Side chains at the interface between a nanobody and glycine cleavage H protein

The nanobody covers a mixed surface on a bacterial glycine cleavage system H protein. A short helix rich in alanine lies beside a set of strands, and loops, several acidic side chains and the end of the chain border the site.

Target sequence: MKFTKDHEWVEITGNEAFVGITAYAAEALGDVVFVEIPDVGKTLKKGDSFAVVESVKAASDVYAPVSGEVIEANTDLSGAPETINAVPEAGGWIAKIKLSDVSELDALMDRAAYEDYLSTL

Starting nanobody sequence: ELQLVESGGGLVQAGGSLTVSCAASGRRLVIIGFGWSRQAPGKERELVAVITIRGKTTYADTVKGRFTISRDNAKNTLYLQMNSLKPEDTAMYYCAAEILFGADVTYWGQGTQVTVSG

Predicted starting complex, target first:
Amino acid sequence: MKFTKDHEWVEITGNEAFVGITAYAAEALGDVVFVEIPDVGKTLKKGDSFAVVESVKAASDVYAPVSGEVIEANTDLSGAPETINAVPEAGGWIAKIKLSDVSELDALMDRAAYEDYLSTL
Amino acid sequence: ELQLVESGGGLVQAGGSLTVSCAASGRRLVIIGFGWSRQAPGKERELVAVITIRGKTTYADTVKGRFTISRDNAKNTLYLQMNSLKPEDTAMYYCAAEILFGADVTYWGQGTQVTVSG
């Protein structure tokens, strides 16, 4: 699993990846009440807004950590958005992306680096 | 967009106390880092204190034990209680915020002047 400074995670299998938000981000948002999942077939560039997560406190855009095409979206989040709080780094995945630029993975943090980054926050 | 407005600055005698505050308004965002910086005439802006959404605080050595940072998450308001003020604390005090998913962008207020006469 790889991570961004914006608290997104990427789980890579071949040229495909699951994408979600970290437990830190889920805790900071509070109780999630709504998730706008991306449309399947949408092409993303790194930094594009691809989802919205709304809690009792706030509504936040989530930005694509990597470029690619959305090949699957987690429709369970439409009926059970609290899954983001319960299992943010597992069943709380938001989208599956077919990677268009695998070199973008080189800039991402591993878990040890991400935990070290969190310790500075 | 997100606006930060400081208030509570003024003139105070050395040894005195003052509270400055910062109100965040605009769209509903998660502020993950909130802080105070200051800039004295002819000097670079320096970090004074930071408080995280979880309540973790960090202070510059020059203010430890005299200044207390706090936040009210319900009001999106940041406070700095300044005690035992010294002439060297004279500066423009700026509020700063970082938001969740904000790509390390820092939002700044306009500042509030604190003048310590001695």

All structures and binding changes here are computed, not measured in the lab. Numbering runs sequentially along each chain and follows no antibody scheme.

All three binding loops take part at the start. In CDR1, Arg28 hydrogen-bonds to the backbone of target Val56 and Lys57, while Val30 rests on target Ala28 and Leu29. In CDR2, Arg54 forms a salt bridge with target Glu27. In CDR3, Leu100 lies against the target helix, and Phe101 spans helix and strands. Each trial is made from the current lead, the best design so far, and is compared with it.

Trial 1. Carrying Arg28→Phe, the nanobody is probably a weaker binder than the starting design. Besides its backbone hydrogen bonds, the arginine leans on target Ala58. A phenyl ring cannot donate those bonds, which may explain the loss, but the variant cannot be placed reliably enough to read its contacts.

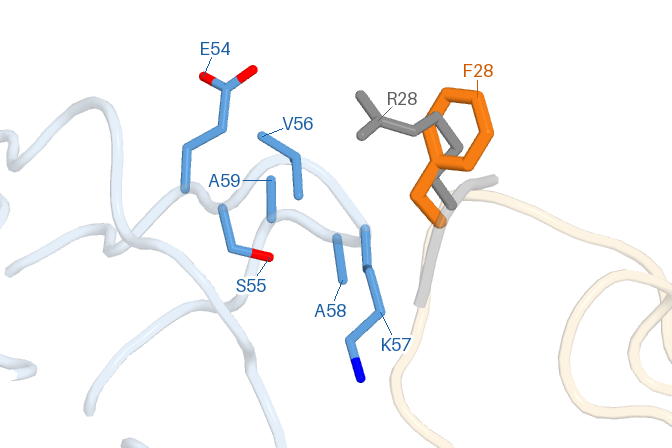
Arg28→Phe near target Val56, Lys57 and Ala58, with the old side chain in gray, the new one in orange and target residues in blue. Throughout, dashed lines are the polar contacts of just the one model drawn; the text counts only contacts that most of the models share.

Trial 2. The Gly102→Arg variant is predicted to bind more tightly than the current lead. This CDR3 glycine only grazes target Asp6, whereas arginine lies against target Tyr63, and binder Phe101 gains contact with target Leu29. Arginine's long chain and flat, charged tip suit an aromatic neighbor, a plausible source of the gain. The mutation is carried forward.

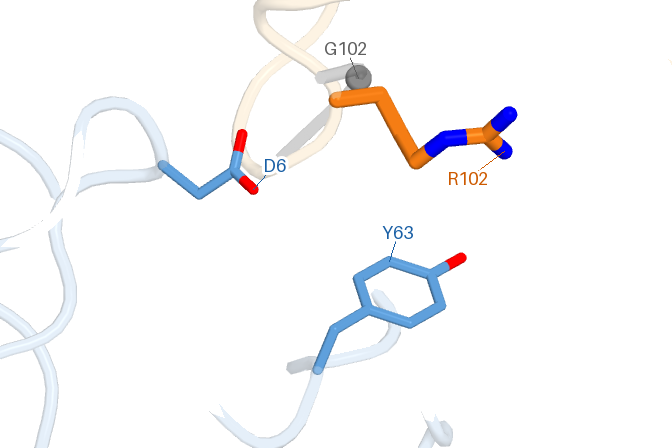
Gly102→Arg with target Asp6 and Tyr63.

Trial 3. Bearing Leu100→Val, the binder is expected to bind much less strongly. Leucine reaches Ala25 and Leu29 on the target helix; with valine, no dependable arrangement of the complex emerges. Both side chains are hydrophobic, so the likely difficulty is shape, since valine is shorter and branches nearer the backbone.

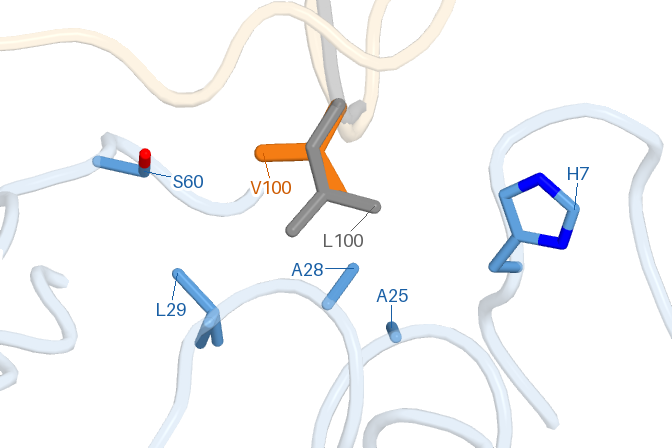
Leu100→Val with target His7, Ala25, Ala28 and Leu29.

Trial 4. Predicted affinity for the variant combining Leu29→Tyr, Thr52→Arg and Leu100→Val goes down sharply. In the current lead, binder Leu29 in CDR1 brushes target Ala58 and Ala59, Thr52 in CDR2 meets target Leu121, and Leu100 sits on the target helix. The new contacts are too uncertain to describe. Valine at 100 is already costly alone, so we learn little about the other two mutations.

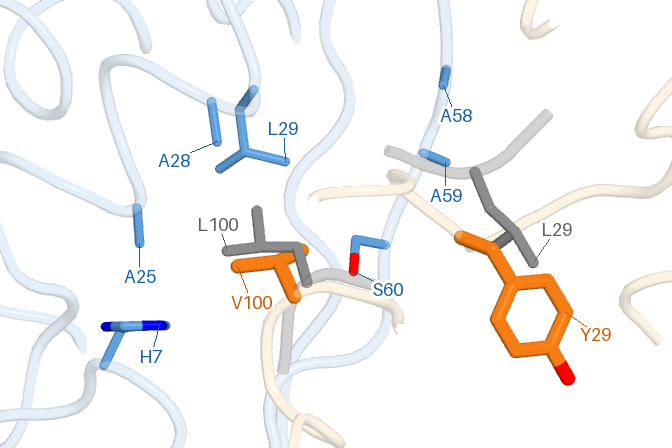
Binder mutations Leu100→Val and Leu29→Tyr with target Ala25, Leu29, Ala58 and Ala59.

Trial 5. Gly33→Leu gives a large computed improvement on the current lead. Glycine at this CDR1 position has no consistent contact with the target, but leucine reaches Leu121, the last residue of the target chain. Bringing two nonpolar side chains together probably shields both from water. The current lead now holds Leu33 and Arg102.

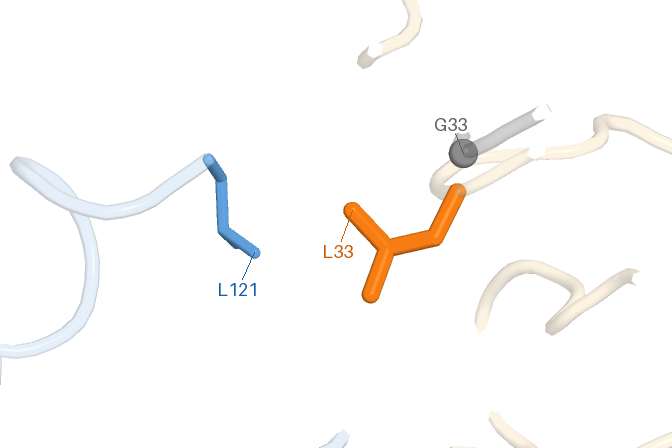
Gly33→Leu with target Leu121.

Trial 6. Carrying Phe101→Gly, the nanobody is probably a far weaker binder. The ring nestles among target Ile21, Ala25, Leu29, Ser60, Val62 and Tyr63, whereas glycine only skims target Asp6, Ser60 and Tyr63. Binder Leu100 picks up target Ala28, but that apparently cannot make up for emptying a largely hydrophobic pocket.

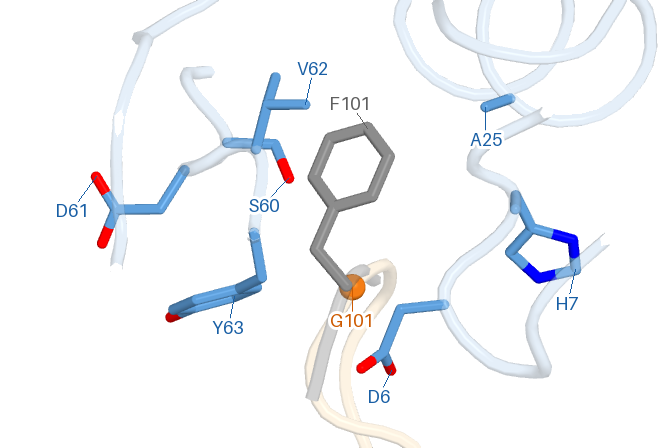
Phe101→Gly with target Ala25, Ser60, Val62 and Tyr63.

Trial 7. The Thr52→Asp variant is predicted to bind much less tightly than the current lead. Threonine touches target Leu121, while aspartate finds no lasting partner. A negative charge may be unwelcome beside that nonpolar side chain and the carboxylate ending the chain. CDR1 also shifts: Arg28 trades its bonds to target Val56 and Ala59 for contacts with target Asp61, including a salt bridge, and binder Val30 loses target Ala28. A new salt bridge therefore need not mean a better interface.

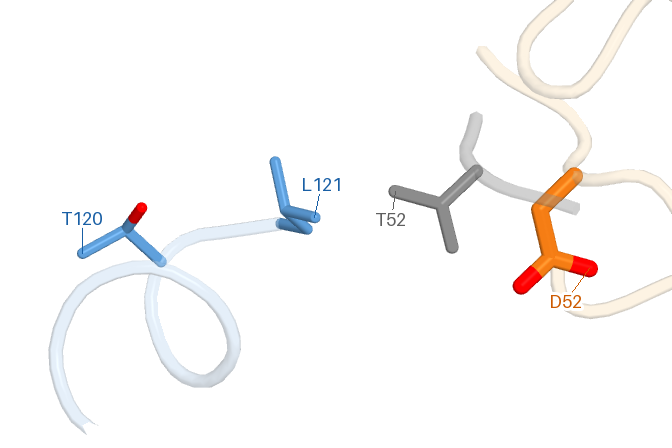
Thr52→Asp with target Thr120 and Leu121.

Trial 8. Bearing Arg28→Gln, Leu33→Val and Phe101→Thr, the binder is expected to bind far less strongly. Gln28 keeps a backbone-to-backbone bond with target Ala59 but lacks arginine's bonds to target Val56 and Lys57. Val33 no longer holds target Leu121. Thr101 meets target Asp6 and Tyr63 and misses the pocket's aliphatic residues, while binder Leu100 gains target Tyr24. All three smaller side chains give up contacts, so none can take the blame alone.

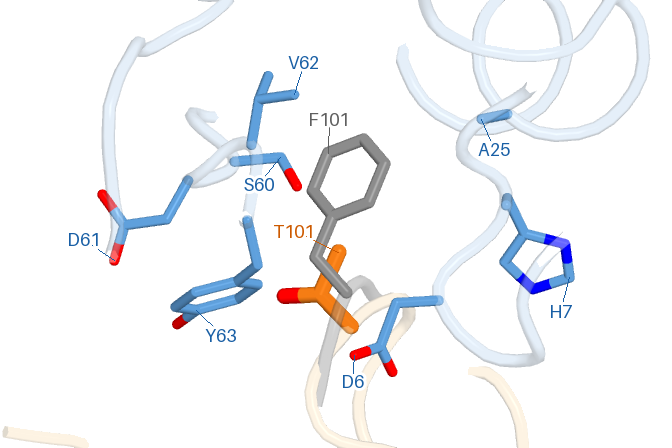
Phe101→Thr with target Asp6, Ser60, Val62 and Tyr63.

Trial 9. Predicted affinity for the Phe101→Glu variant goes down. Glutamate hydrogen-bonds to target Ser60 and the backbone of Asp61 and still touches Tyr63, but it leaves the aliphatic residues and brings its charge close to that of Asp61. Elsewhere, binder Ile32 and Leu100 gain contacts on the target helix, while binder Arg54 loses target Tyr24 and Arg102 loses its backbone bond to target Asp6. The new polar bonds may partly offset the missing ring, as the drop is smaller than with glycine.

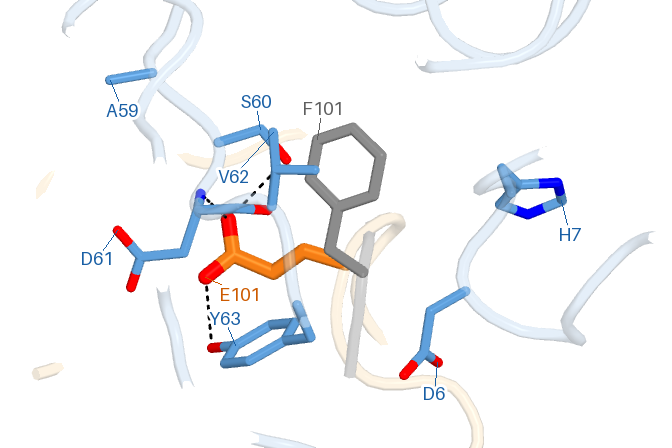
Phe101→Glu with target Ser60, Asp61 and Tyr63.

Trial 10. Together, Arg27→Gly, Leu33→Asn and Leu100→Ile give a large computed regression from the current lead. Glycine removes a salt bridge between CDR1 and target Asp61, and polar Asn33 makes only glancing contact with target Leu121. Ile100 keeps target Ala25 and Leu29 but loses His7. Binder Arg28 adds a bond to the backbone of target Ser55. Any of the losses could matter, and this trial does not separate them.

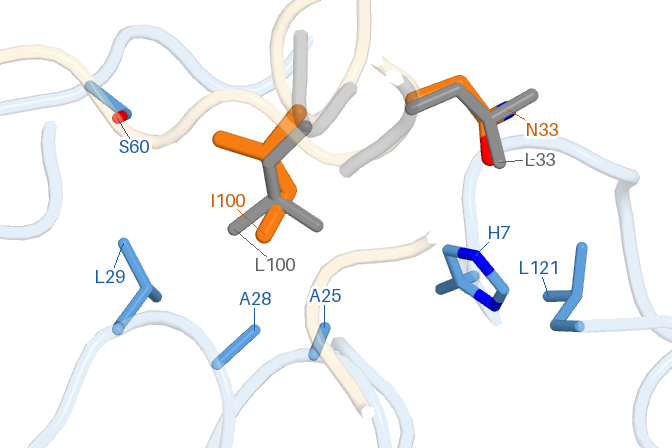
Leu100→Ile and Leu33→Asn with target His7, Ala25, Leu29 and Leu121.

Trial 11. Carrying Leu29→Trp, Ile53→Leu and Phe101→Ile, the nanobody is probably a much weaker binder. Beforehand, binder Leu29 is in light contact with target Ala58 and Ala59, as is Ile53 of CDR2 with target Tyr24 and Ala28, while Phe101 fills its pocket. The variant has no trustworthy placement. Earlier trials make the missing ring a suspect, though the other mutations may contribute.

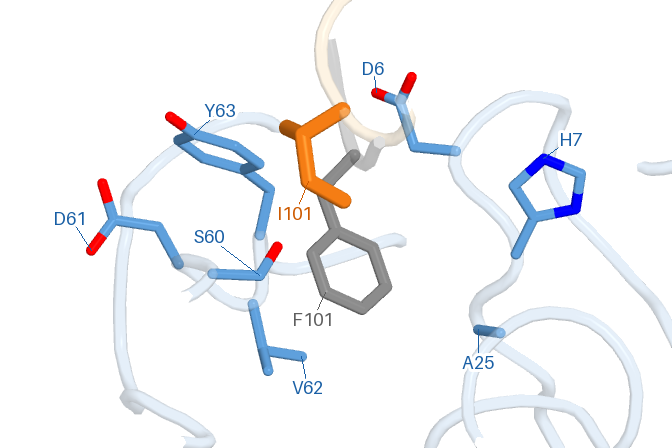
Phe101→Ile with target Ala25, Ser60, Val62 and Tyr63.

Trial 12. The Arg28→Phe variant, now built on the lead containing Leu33 and Arg102, is predicted to bind much less tightly. This time the contacts can be read. Phenylalanine rests on target Ala58 and keeps the main-chain bond to Ala59, but the bonds to target Val56 and Lys57 disappear, and binder Val30 loses target Leu29. This supports the idea that the target loop favors a long hydrogen-bond donor over nonpolar bulk.

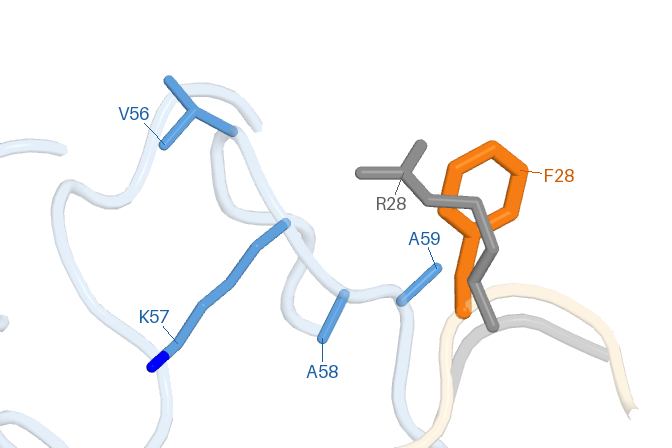
Arg28→Phe with target Val56, Lys57, Ala58 and Ala59.

Trial 13. Bearing Val30→Gly, the binder is expected to bind far less strongly. Valine covers target Ala28 and Leu29, and without it the binder's position is uncertain. Glycine removes nonpolar surface and makes a loop more flexible, either of which could account for the result.

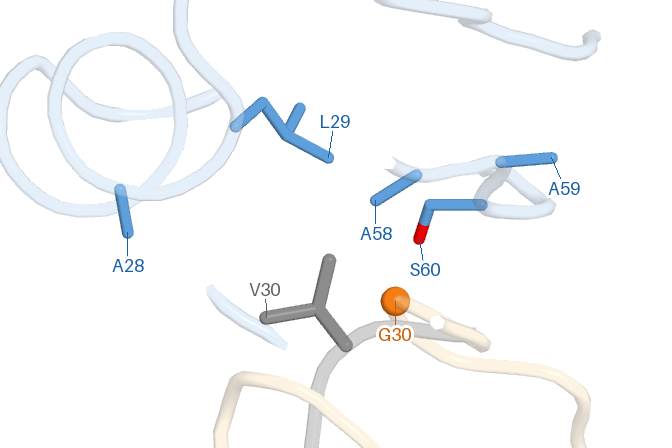
Val30→Gly with target Ala28 and Leu29.

Trial 14. Predicted affinity for the Arg102→Pro variant falls steeply. Proline still touches target Tyr63, but arginine's backbone hydrogen bond to target Asp6 is gone, consistent with proline having no amide hydrogen. Neighboring Phe101 gains target Asp6 and loses target Ile21, Leu29 and Val62. The rigid proline probably reshapes CDR3 and draws the aromatic ring partly out of its pocket.

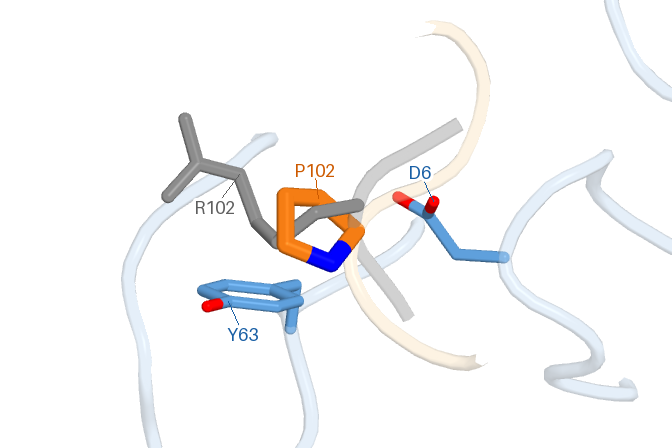
Arg102→Pro with target Asp6 and Tyr63.

Trial 15. Phe101→Leu is a large predicted step down from the current lead. Leucine keeps target Ile21 and Val62 and adds His7, but gives up Ala25, Leu29, Ser60 and Tyr63. Binder Leu100 gains target Ala28, while Arg102 loses its bond to target Asp6. Hydrophobicity seems insufficient without the breadth of the ring. The contacts do not clearly explain why leucine costs more than glutamate.

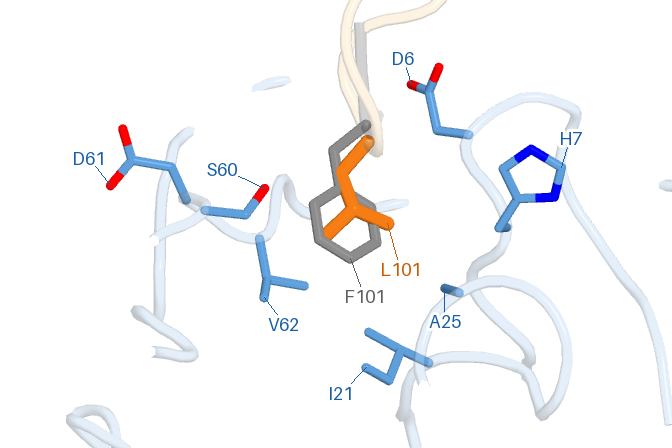
Phe101→Leu with target His7, Ile21, Ala25 and Val62.

Trial 16. Carrying Thr52→Ser, Ile53→Leu and Lys56→Arg, all in CDR2, the nanobody is probably a stronger binder than the current lead. Ser52 preserves the contact with target Leu121. Leu53 settles against target Ala28, which isoleucine only brushes. Arg56 exchanges lysine's hydrogen bond to the backbone of target Ser119 for contact along Thr120 and Leu121. Closer packing may explain the gain, but the credit belongs to the set, and all three are kept.

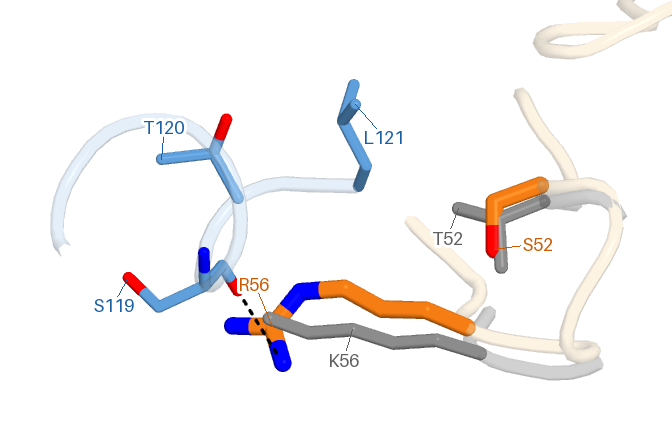
Lys56→Arg and Thr52→Ser with target Ser119, Thr120 and Leu121.

The best design of the series combines Gly33→Leu, Thr52→Ser, Ile53→Leu, Lys56→Arg and Gly102→Arg. It is predicted to bind far better than the start, and its interface is modelled with confidence.

Final nanobody sequence: ELQLVESGGGLVQAGGSLTVSCAASGRRLVIILFGWSRQAPGKERELVAVISLRGRTTYADTVKGRFTISRDNAKNTLYLQMNSLKPEDTAMYYCAAEILFRADVTYWGQGTQVTVSG

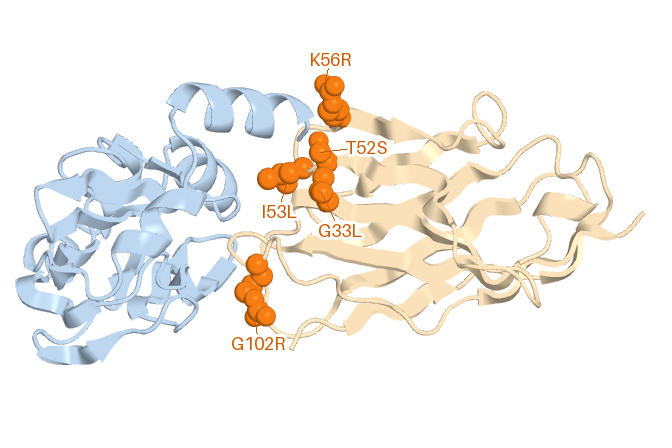
The whole final complex, with the target in pale blue, the binder in pale orange and side chains that differ from the start as orange spheres.

What, then, does this target want? The predictions favor a nonpolar center with closely matched shapes: phenylalanine at binder position 101 between the target's helix and strands, with Leu100 and Val30 against the helix. Around target Leu121, they favor leucine at binder position 33 and a small, uncharged side chain at 52, with Ser52, Leu53 and Arg56 supported only as a group.

At the polar edges, they favor arginine at binder position 28 to bond with the target's loop backbone, and arginine at 102 to lie on target Tyr63 while its backbone bonds to target Asp6. Binder Arg54 retains its salt bridge with target Glu27, though no trial tests it. The changes to avoid, by these predictions, are replacing the ring at binder position 101, even with another hydrophobic residue such as leucine, shortening the side chains at 30 or 100, and placing phenylalanine at 28, aspartate at 52 or proline at 102.